Design review of a minibinder against uridine kinase

The starting design was a 63-residue minibinder that laid two helices against uridine kinase from Actinomycetota. Nothing was measured in a lab: every structure and every effect described here was computed.

Target sequence: MRLVASHDGRVRVLVDGAPPTRPADLADALVDPLRALGRPVSRVHADDFLRPASVRFEHGRHDPDAYLEDRLDAGALGREVLDLFASRGRFLPTLWDAVADRSTRAAYVDVPGRAVLVLDGSLLLGRWLDADLTVHLTVRAATLARRTPEQDRWTLPAFARYDAETTPTQVADVVVHVDDPRHPALASGGW

Starting design: MDDYEAQKYYFKIIARALVKYAEFKAENPGRAGREEAREAFEELVREANEEEREWIRRRRRRR

Backbone model:
């Protein structure tokens, strides 16, 4: 039984990938072809739903376990974006400005039937975030390490844990291999 | 075209395939419909990859 069904033909798309895979770029590329089909499209970034710095850095600034477990306000993202969009055609577009470390105070947005919401981010699968189509962008571990800026390499154990525990290449509907940025290859997920 | 621009170009191709997959999946709910959508999507992936290879070969020959 589905946990939450789309209402009035609304669809939620989730594009998940480590930062060097550029999930926002794929999410943005979906907008024009969806609008060409007459579907209104809303873009949401998971990075606008991070928890306050006091929570994210409770165990230090460079704790990979906190990066995996404590960074994203998955509860708010699920309730205020994904579930509300499906059930009521309404969603909160942003919650938290992580740079300024304060609420964005955004107003809720109402959308018509047949609207599509496209959410991008990292470490999104395995969190009870109910979506209608999930896409995971992947690279080999060596490629990820090479493409991760030095100041962010402390996060690599979080992505290794994610791969081992959540198995995003098995649970996503679609997997996109981006080891060669000039020749991304599509594959179906764990079907 | 640098690596960033190349990836964005191919993301547009991938996005068209994903849109077709999503629409087919929505029209065919349930497991059997998802399996048919998967097969259609895999064919689109093969076609996109073949078009990419031919485009690259033509550019290399022009050098």
């Amino acid at each position: 039984m589905r946990l939450v069904a789309s209402h009035d033909g609304r669809v939620r798309v989730l594009v998940d990938g480590a930062p060097p895979t550029r999930p926002a770029d794929l999410a943005d590329a979906l907008v024009d072809p969806l609008r060409a089909l007459g579907r209104p499209v809303s873009r949401v970034h998971a990075d606008d739903f991070l928890r306050p710095a006091s929570v994210r850095f409770e165990h230090g600034r460079h704790d990979p376990d906190a990066y995996l477990e404590d960074r994203l306000d998955a509860g708010a993202l699920g309730r205020e974006v994904l579930d509300l969009f499906a059930s009521r055609g309404r969603f909160l577009p942003t919650l938290w400005d992580a740079v300024a470390d304060r609420s964005t105070r955004a107003a809720y947005v109402d959308v018509p039937g047949r609207a599509v919401l496209v959410l991008d981010g990292s470490l999104l699968l395995g969190r009870w975030l109910d979506a209608d189509l999930t896409v995971h962008l992947t690279v080999r571990a060596a490629t990820l390490a090479r493409r991760t800026p030095e100041q962010d390499r402390w996060t690599l154990p979080a992505f290794a844990r994610y791969d081992a525990e959540t198995t995003p290449t098995q649970v996503a509907d679609v997997v996109v291999h981006v080891d060669d940025p000039r020749h991304p290859a599509l594959a179906s997920g764990g079907w | 075209m640098d690596d960033y621009e190349a990836q964005k170009y191919y993301f547009k191709i991938i996005a068209r395939a994903l849109v077709k997959y999503a629409e087919f999946k929505a029209e065919n709910p349930g497991r059997a419909g998802r399996e048919e959508a998967r097969e259609a999507f895999e064919e689109l992936v093969r076609e996109a990859n073949e078009e990419e290879r031919e485009w690259i070969r033509r550019r290399r020959r022009r050098r």

The first helix made most of the contacts. Its F11, I14, A15, L18 and V19 covered a hydrophobic surface that included target L26, A29, L30, P33 and V174. Nearer the N-terminus, binder Q7 hydrogen-bonded to the backbone of target T21, and binder D3 formed a salt bridge with target R182. The second helix set F41 against target V174 and L186. Each variant was made from the best design so far, called the parent sequence, and compared with it.

Incorporating Y10D and R38V was predicted to reduce affinity, and neither swap was kept. Binder Y10 had lain against target R182 and P184, whereas aspartate reached only P184. Valine at 38 stayed against target S188 and W191 but could not replace arginine's hydrogen bond to S188. Either swap could have been responsible.

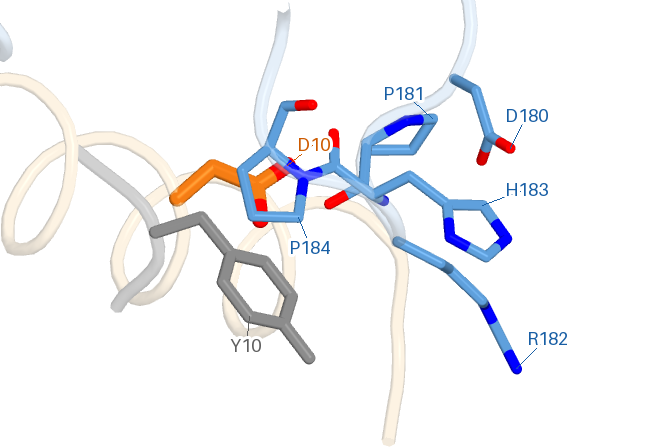
Y10D beside target R182 and P184, with the old side chain gray, the new one orange and target residues blue. Each close-up shows one of several predicted models, with close polar atoms joined by dashes; the text follows the consensus of the predictions, so the two can differ.

Swapped into the parent sequence, F11V and A15P severely impaired predicted binding and were dropped. The variant could not be placed reliably on the target. Valine probably could not fill the space binder F11 had occupied among target L26, L137 and V178, and proline may have distorted the helix facing target A29 and L30.

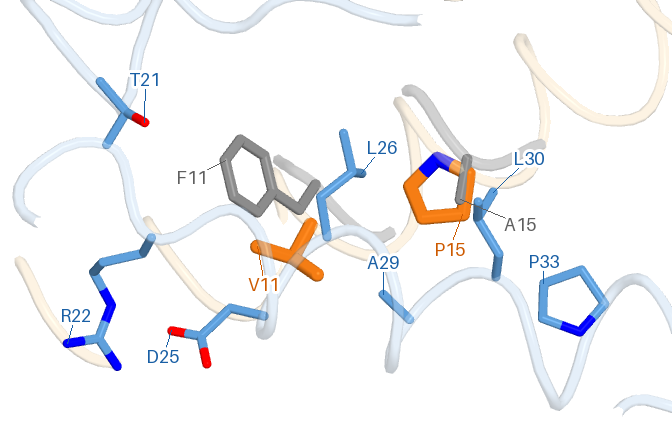
F11V and A15P near target D25, L26, A29 and L30.

The Y21F, R34Y, V45F and I56N substitutions were about neutral for predicted affinity and were not adopted. Binder F21 lost the tyrosine's contact with target W191, binder Y34 added one with target S188, binder F45 only grazed the surface, and binder N56 let go of target H183. These contacts may have mattered little, or their effects may have cancelled.

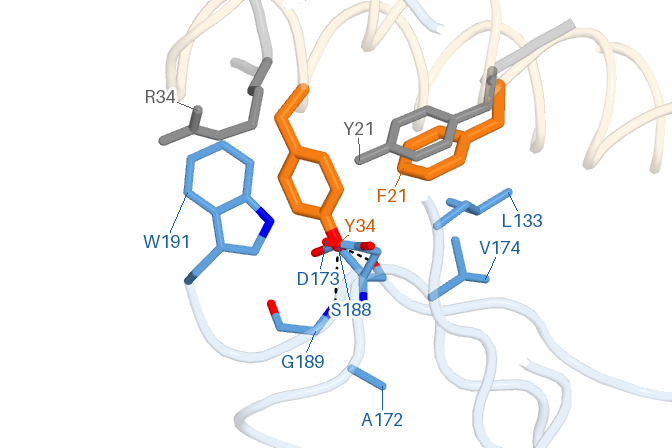
Y21F and R34Y near target L133, V174, S188 and W191.

Incorporating Y9E and Y10G boosted predicted affinity, and this variant became the parent sequence. Position 9 had no lasting contact before or after, and glycine at 10 merely brushed target P184. However, binder F11 now reached that proline and binder N49 hydrogen-bonded to the backbone of target L186, although binder I14 left target L26. Removing the ring at 10 may have let both helices settle differently, but the swaps were not tested separately.

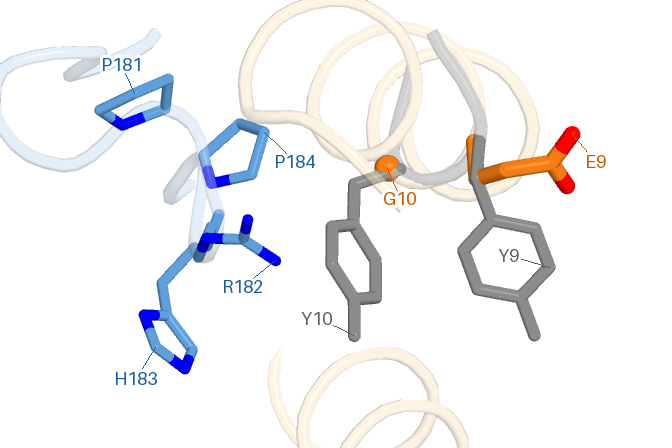
Y10G and Y9E with target P181 through P184.

Introduced together, M1D, Q7K, F11V and I14V greatly weakened predicted binding and were discarded. No dependable bound arrangement emerged. The variant removed the glutamine that bonded to target T21 and shrank two central side chains, including binder I14, which had rested on target V176, P184 and L186. F11V had now appeared in two large losses, casting suspicion on it without isolating it.

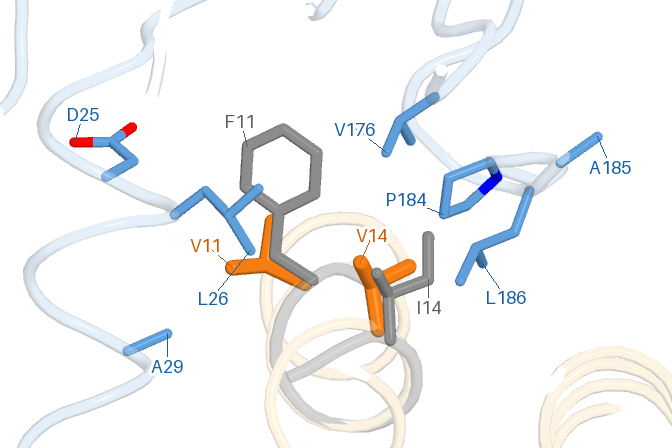
F11V and I14V near target L26, V176, P184 and L186.

The F11H and L18R substitutions sharply reduced predicted affinity, so the parent sequence stood. The binder's placement was again uncertain. Both original residues had faced largely nonpolar surface, with binder L18 against target L26, L30, V135 and V174. Burying a polar ring and a charge there would probably cost them their hydration with little in return.

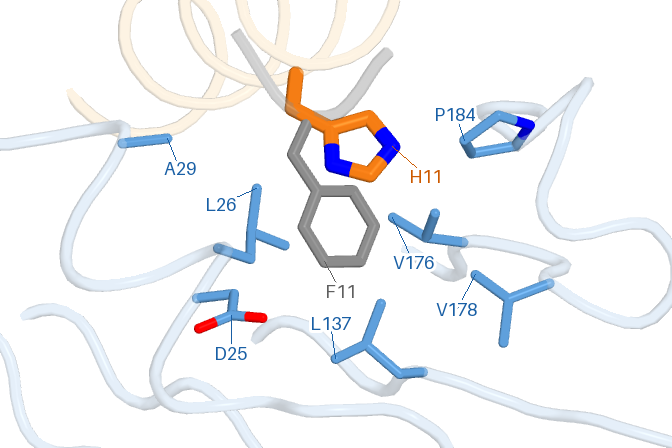
F11H, laid onto the earlier design's pose, among target L26, L137, V178 and P184.

Incorporating A6I, A22L, K25R and E52T raised predicted affinity, and all four were carried forward. Leucine at 22 packed against target L133, which alanine had scarcely reached, and isoleucine at 6 offered target R182 a larger nonpolar side chain. Binder R25 kept the hydrogen bond to the backbone of target D132 but not the salt bridge to D173, while binder T52 largely withdrew from target H183 and P184. Several N-terminal hydrogen bonds disappeared, and binder Y4 gained one to the backbone of target P20. Better hydrophobic packing is a plausible cause, though no single swap can take the credit.

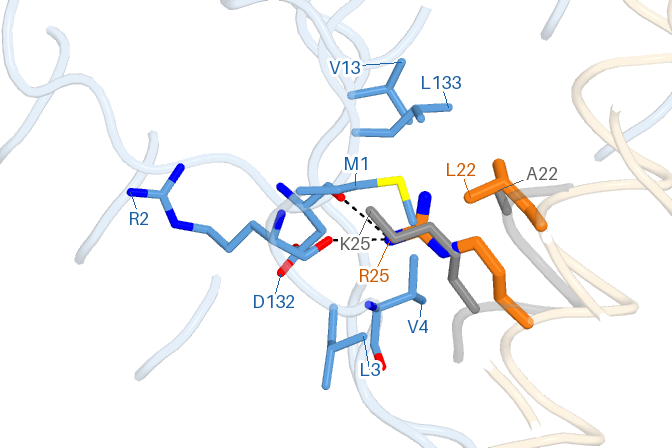
K25R and A22L near target L3, D132 and L133.

Swapped into the parent sequence, Q7E and A15V badly impaired predicted binding and were rejected. Glutamate at 7 lost the hydrogen bond to the backbone of target T21, perhaps because it lacks glutamine's amide donor, and binder Y4 lost its hold on target P20 and R22. Valine at 15 added contact with target P33, but its branched side chain may have crowded a closely fitted spot.

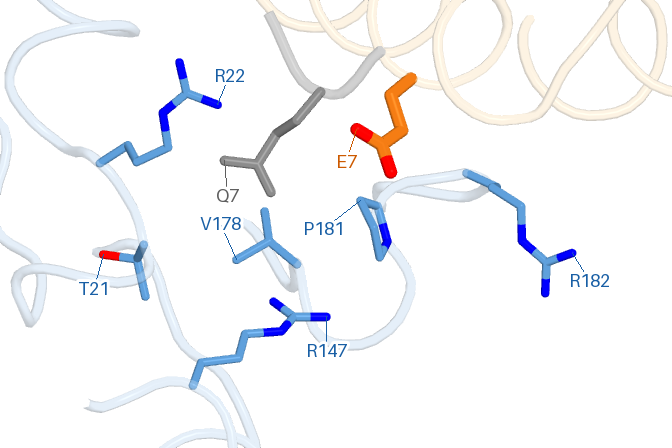
Q7E near target T21, R22, V178 and P181.

The Q7S and L18W substitutions lowered predicted affinity by a wide margin and were left behind. Serine at 7, apparently too short, made no bond to target T21. Tryptophan at 18 kept target L30 and V174 and added L133, yet binder Y4, R25 and N49 all lost hydrogen bonds to the target backbone. The bulky ring may have shifted the binder out of register.

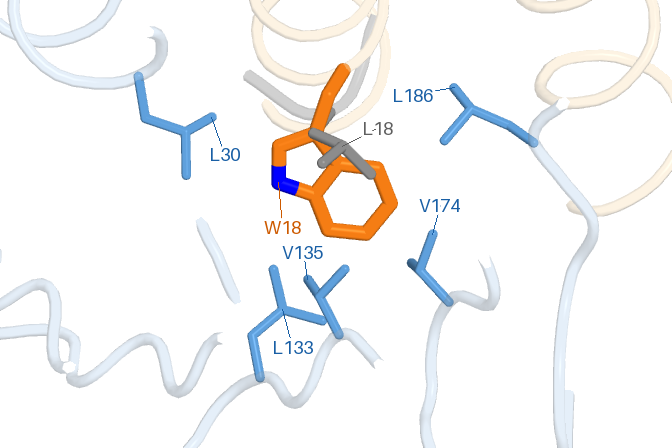
L18W among target L30, L133, V135 and V174.

Incorporating Y4W and A15I cut predicted affinity steeply, and the parent sequence was retained. With no trustworthy complex, only the old contacts offered clues. Binder Y4 had hydrogen-bonded to target P20 and R147, which tryptophan might not reproduce. Isoleucine may have been too large against target A29 and L30, consistent with the other losses involving binder A15.

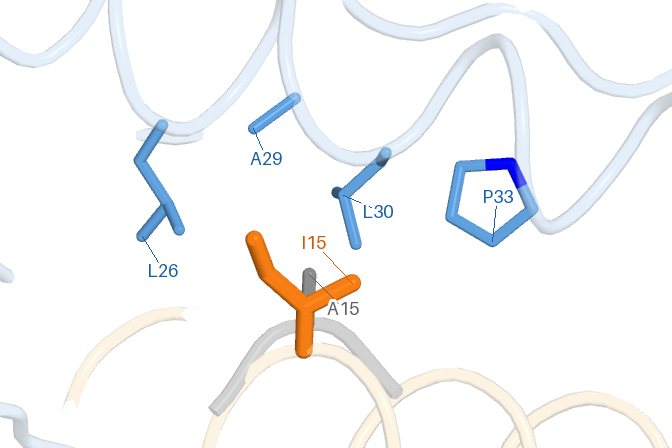
A15I facing target L26, A29, L30 and P33.

Placed in the parent sequence, Y4R and R16V left predicted binding about the same and were not taken up. Arginine at 4 traded the tyrosine's hydrogen bonds for a salt bridge with target D25, while sitting close to the like charge of target R22. Position 16 skimmed target P33 either way. The tyrosine's bonds therefore seemed replaceable.

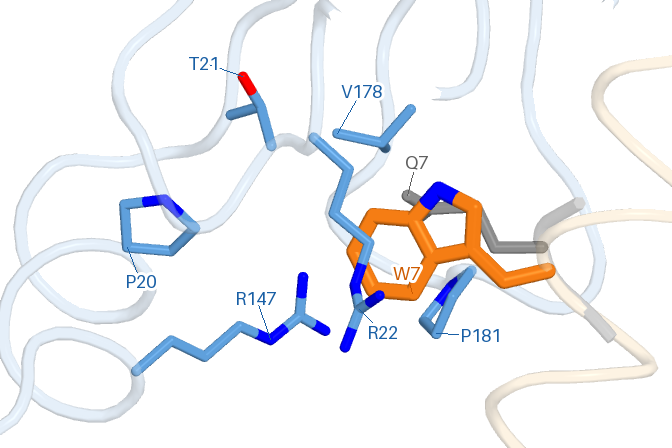
Q7W near target T21, R22, V178 and P181.

That Y4R and R16V variant actually followed another made from the same parent sequence, in which the Q7W and I56L substitutions reduced predicted affinity and were set aside. Tryptophan at 7 spread across target T21, R22, V178 and P181 but lost the hydrogen bond to T21, and binder F11 left target P184. Leucine at 56 kept the contacts with target R182 and H183. Extra surface at 7 apparently did not make up for the glutamine's bond.

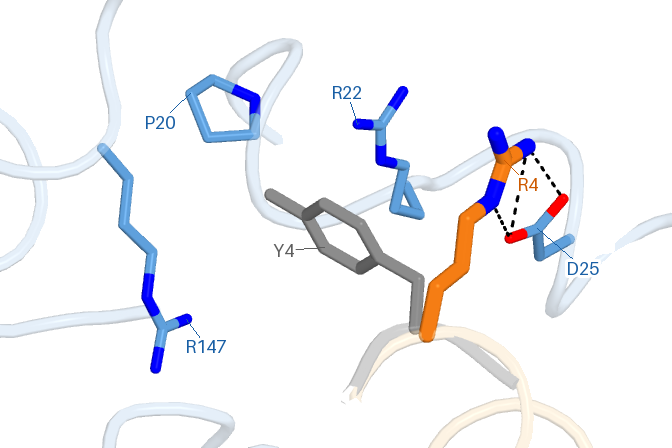
Y4R near target P20, R22, D25 and R147.

Incorporating K8M and E23Y was predicted to reduce affinity, and neither was kept. Tyrosine at 23 stayed on target L37 and gained a hydrogen bond to target R39. Methionine at 8 still touched target D25 but no longer offered it a positive charge, and binder Y4 and Q7 lost their bonds to the target backbone. Loosening at that end may have outweighed the gain.

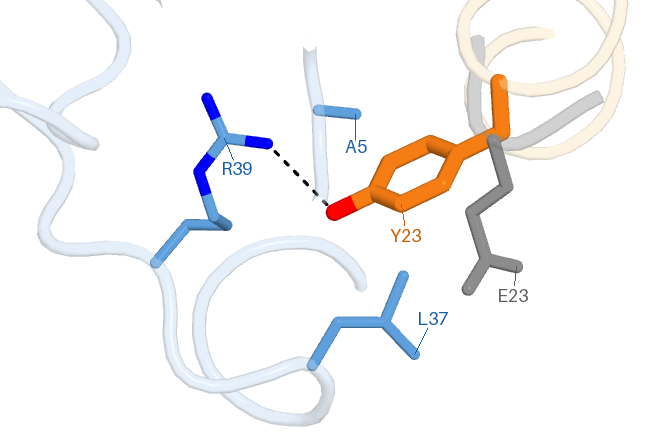
E23Y near target A5, L37 and R39.

Swapped into the parent sequence, A26L and V45A boosted predicted binding, and both were carried forward. Alanine at 26 had made no stable contact, whereas leucine reached target A5 and V11. Binder L22 moved from target L133 onto target V11 as well, while binder R25 lost its bond to target D132. Alanine at 45 kept target L186 and gave up A187. Extending the first helix's hydrophobic face was the likelier benefit, though the smaller residue at 45 may also have eased the fit.

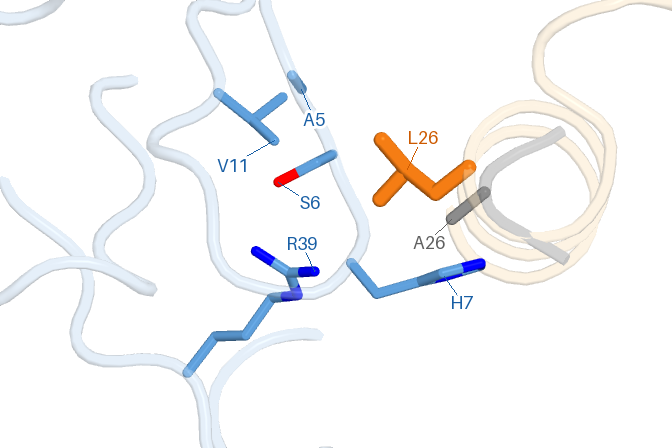
A26L near target A5, V11 and R39.

The K12R and N49E substitutions reduced predicted affinity and were not retained. Position 12 hardly met target A29 with either residue. Glutamate at 49 hydrogen-bonded to target H183, abandoning asparagine's packing on target A185 and L186 and its bond to the L186 backbone. Binder Y4 and Q7 also lost their bonds to the target backbone, suggesting that the new pairing came at the expense of the wider fit.

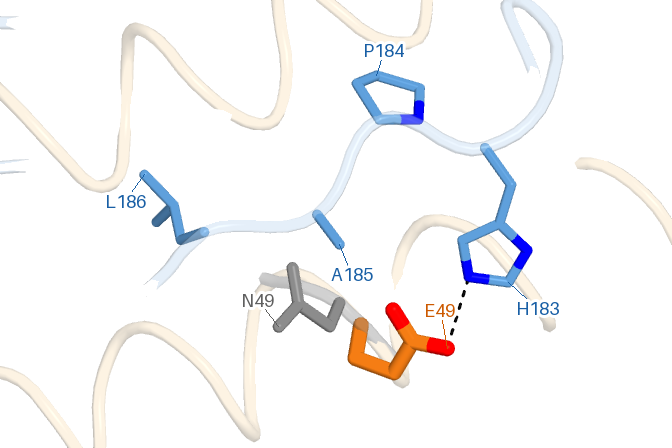
N49E beside target H183, P184, A185 and L186.

The best design overall carried A6I, Y9E, Y10G, A22L, K25R, A26L, V45A and E52T. It was predicted to bind far better than the starting design, with a confidently modelled interface.

Final design: MDDYEIQKEGFKIIARALVKYLEFRLENPGRAGREEAREAFEELAREANEETREWIRRRRRRR

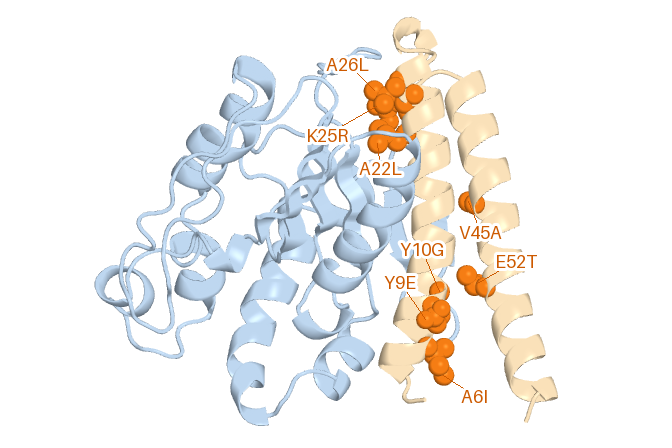
The whole final complex, with the target pale blue, the binder pale orange and side chains that differ from the start as orange spheres.

The predictions favored a long hydrophobic face on the binder's first helix: phenylalanine at 11 against target L26, L137 and V178, aliphatic residues at 14, 18 and 19, and a small alanine at 15 against target A29 and L30. Leucines at 22 and 26 extended that face toward target A5 and V11, and position 10 did not need a large side chain. Neutral amides were preferred at binder Q7 and N49, which bonded to the backbone of target T21 and L186 respectively. Binder D3 and F41 held their contacts in the final design but were never varied, while position 4 tolerated arginine.

Because the swaps always came in groups, these preferences remain inferences. The predictions argued against shrinking binder F11, putting polar or charged residues at 11 or 18, adding bulk at 15 or 18, placing proline at 15, and replacing the amides at 7 and 49, even where the replacement made new contacts.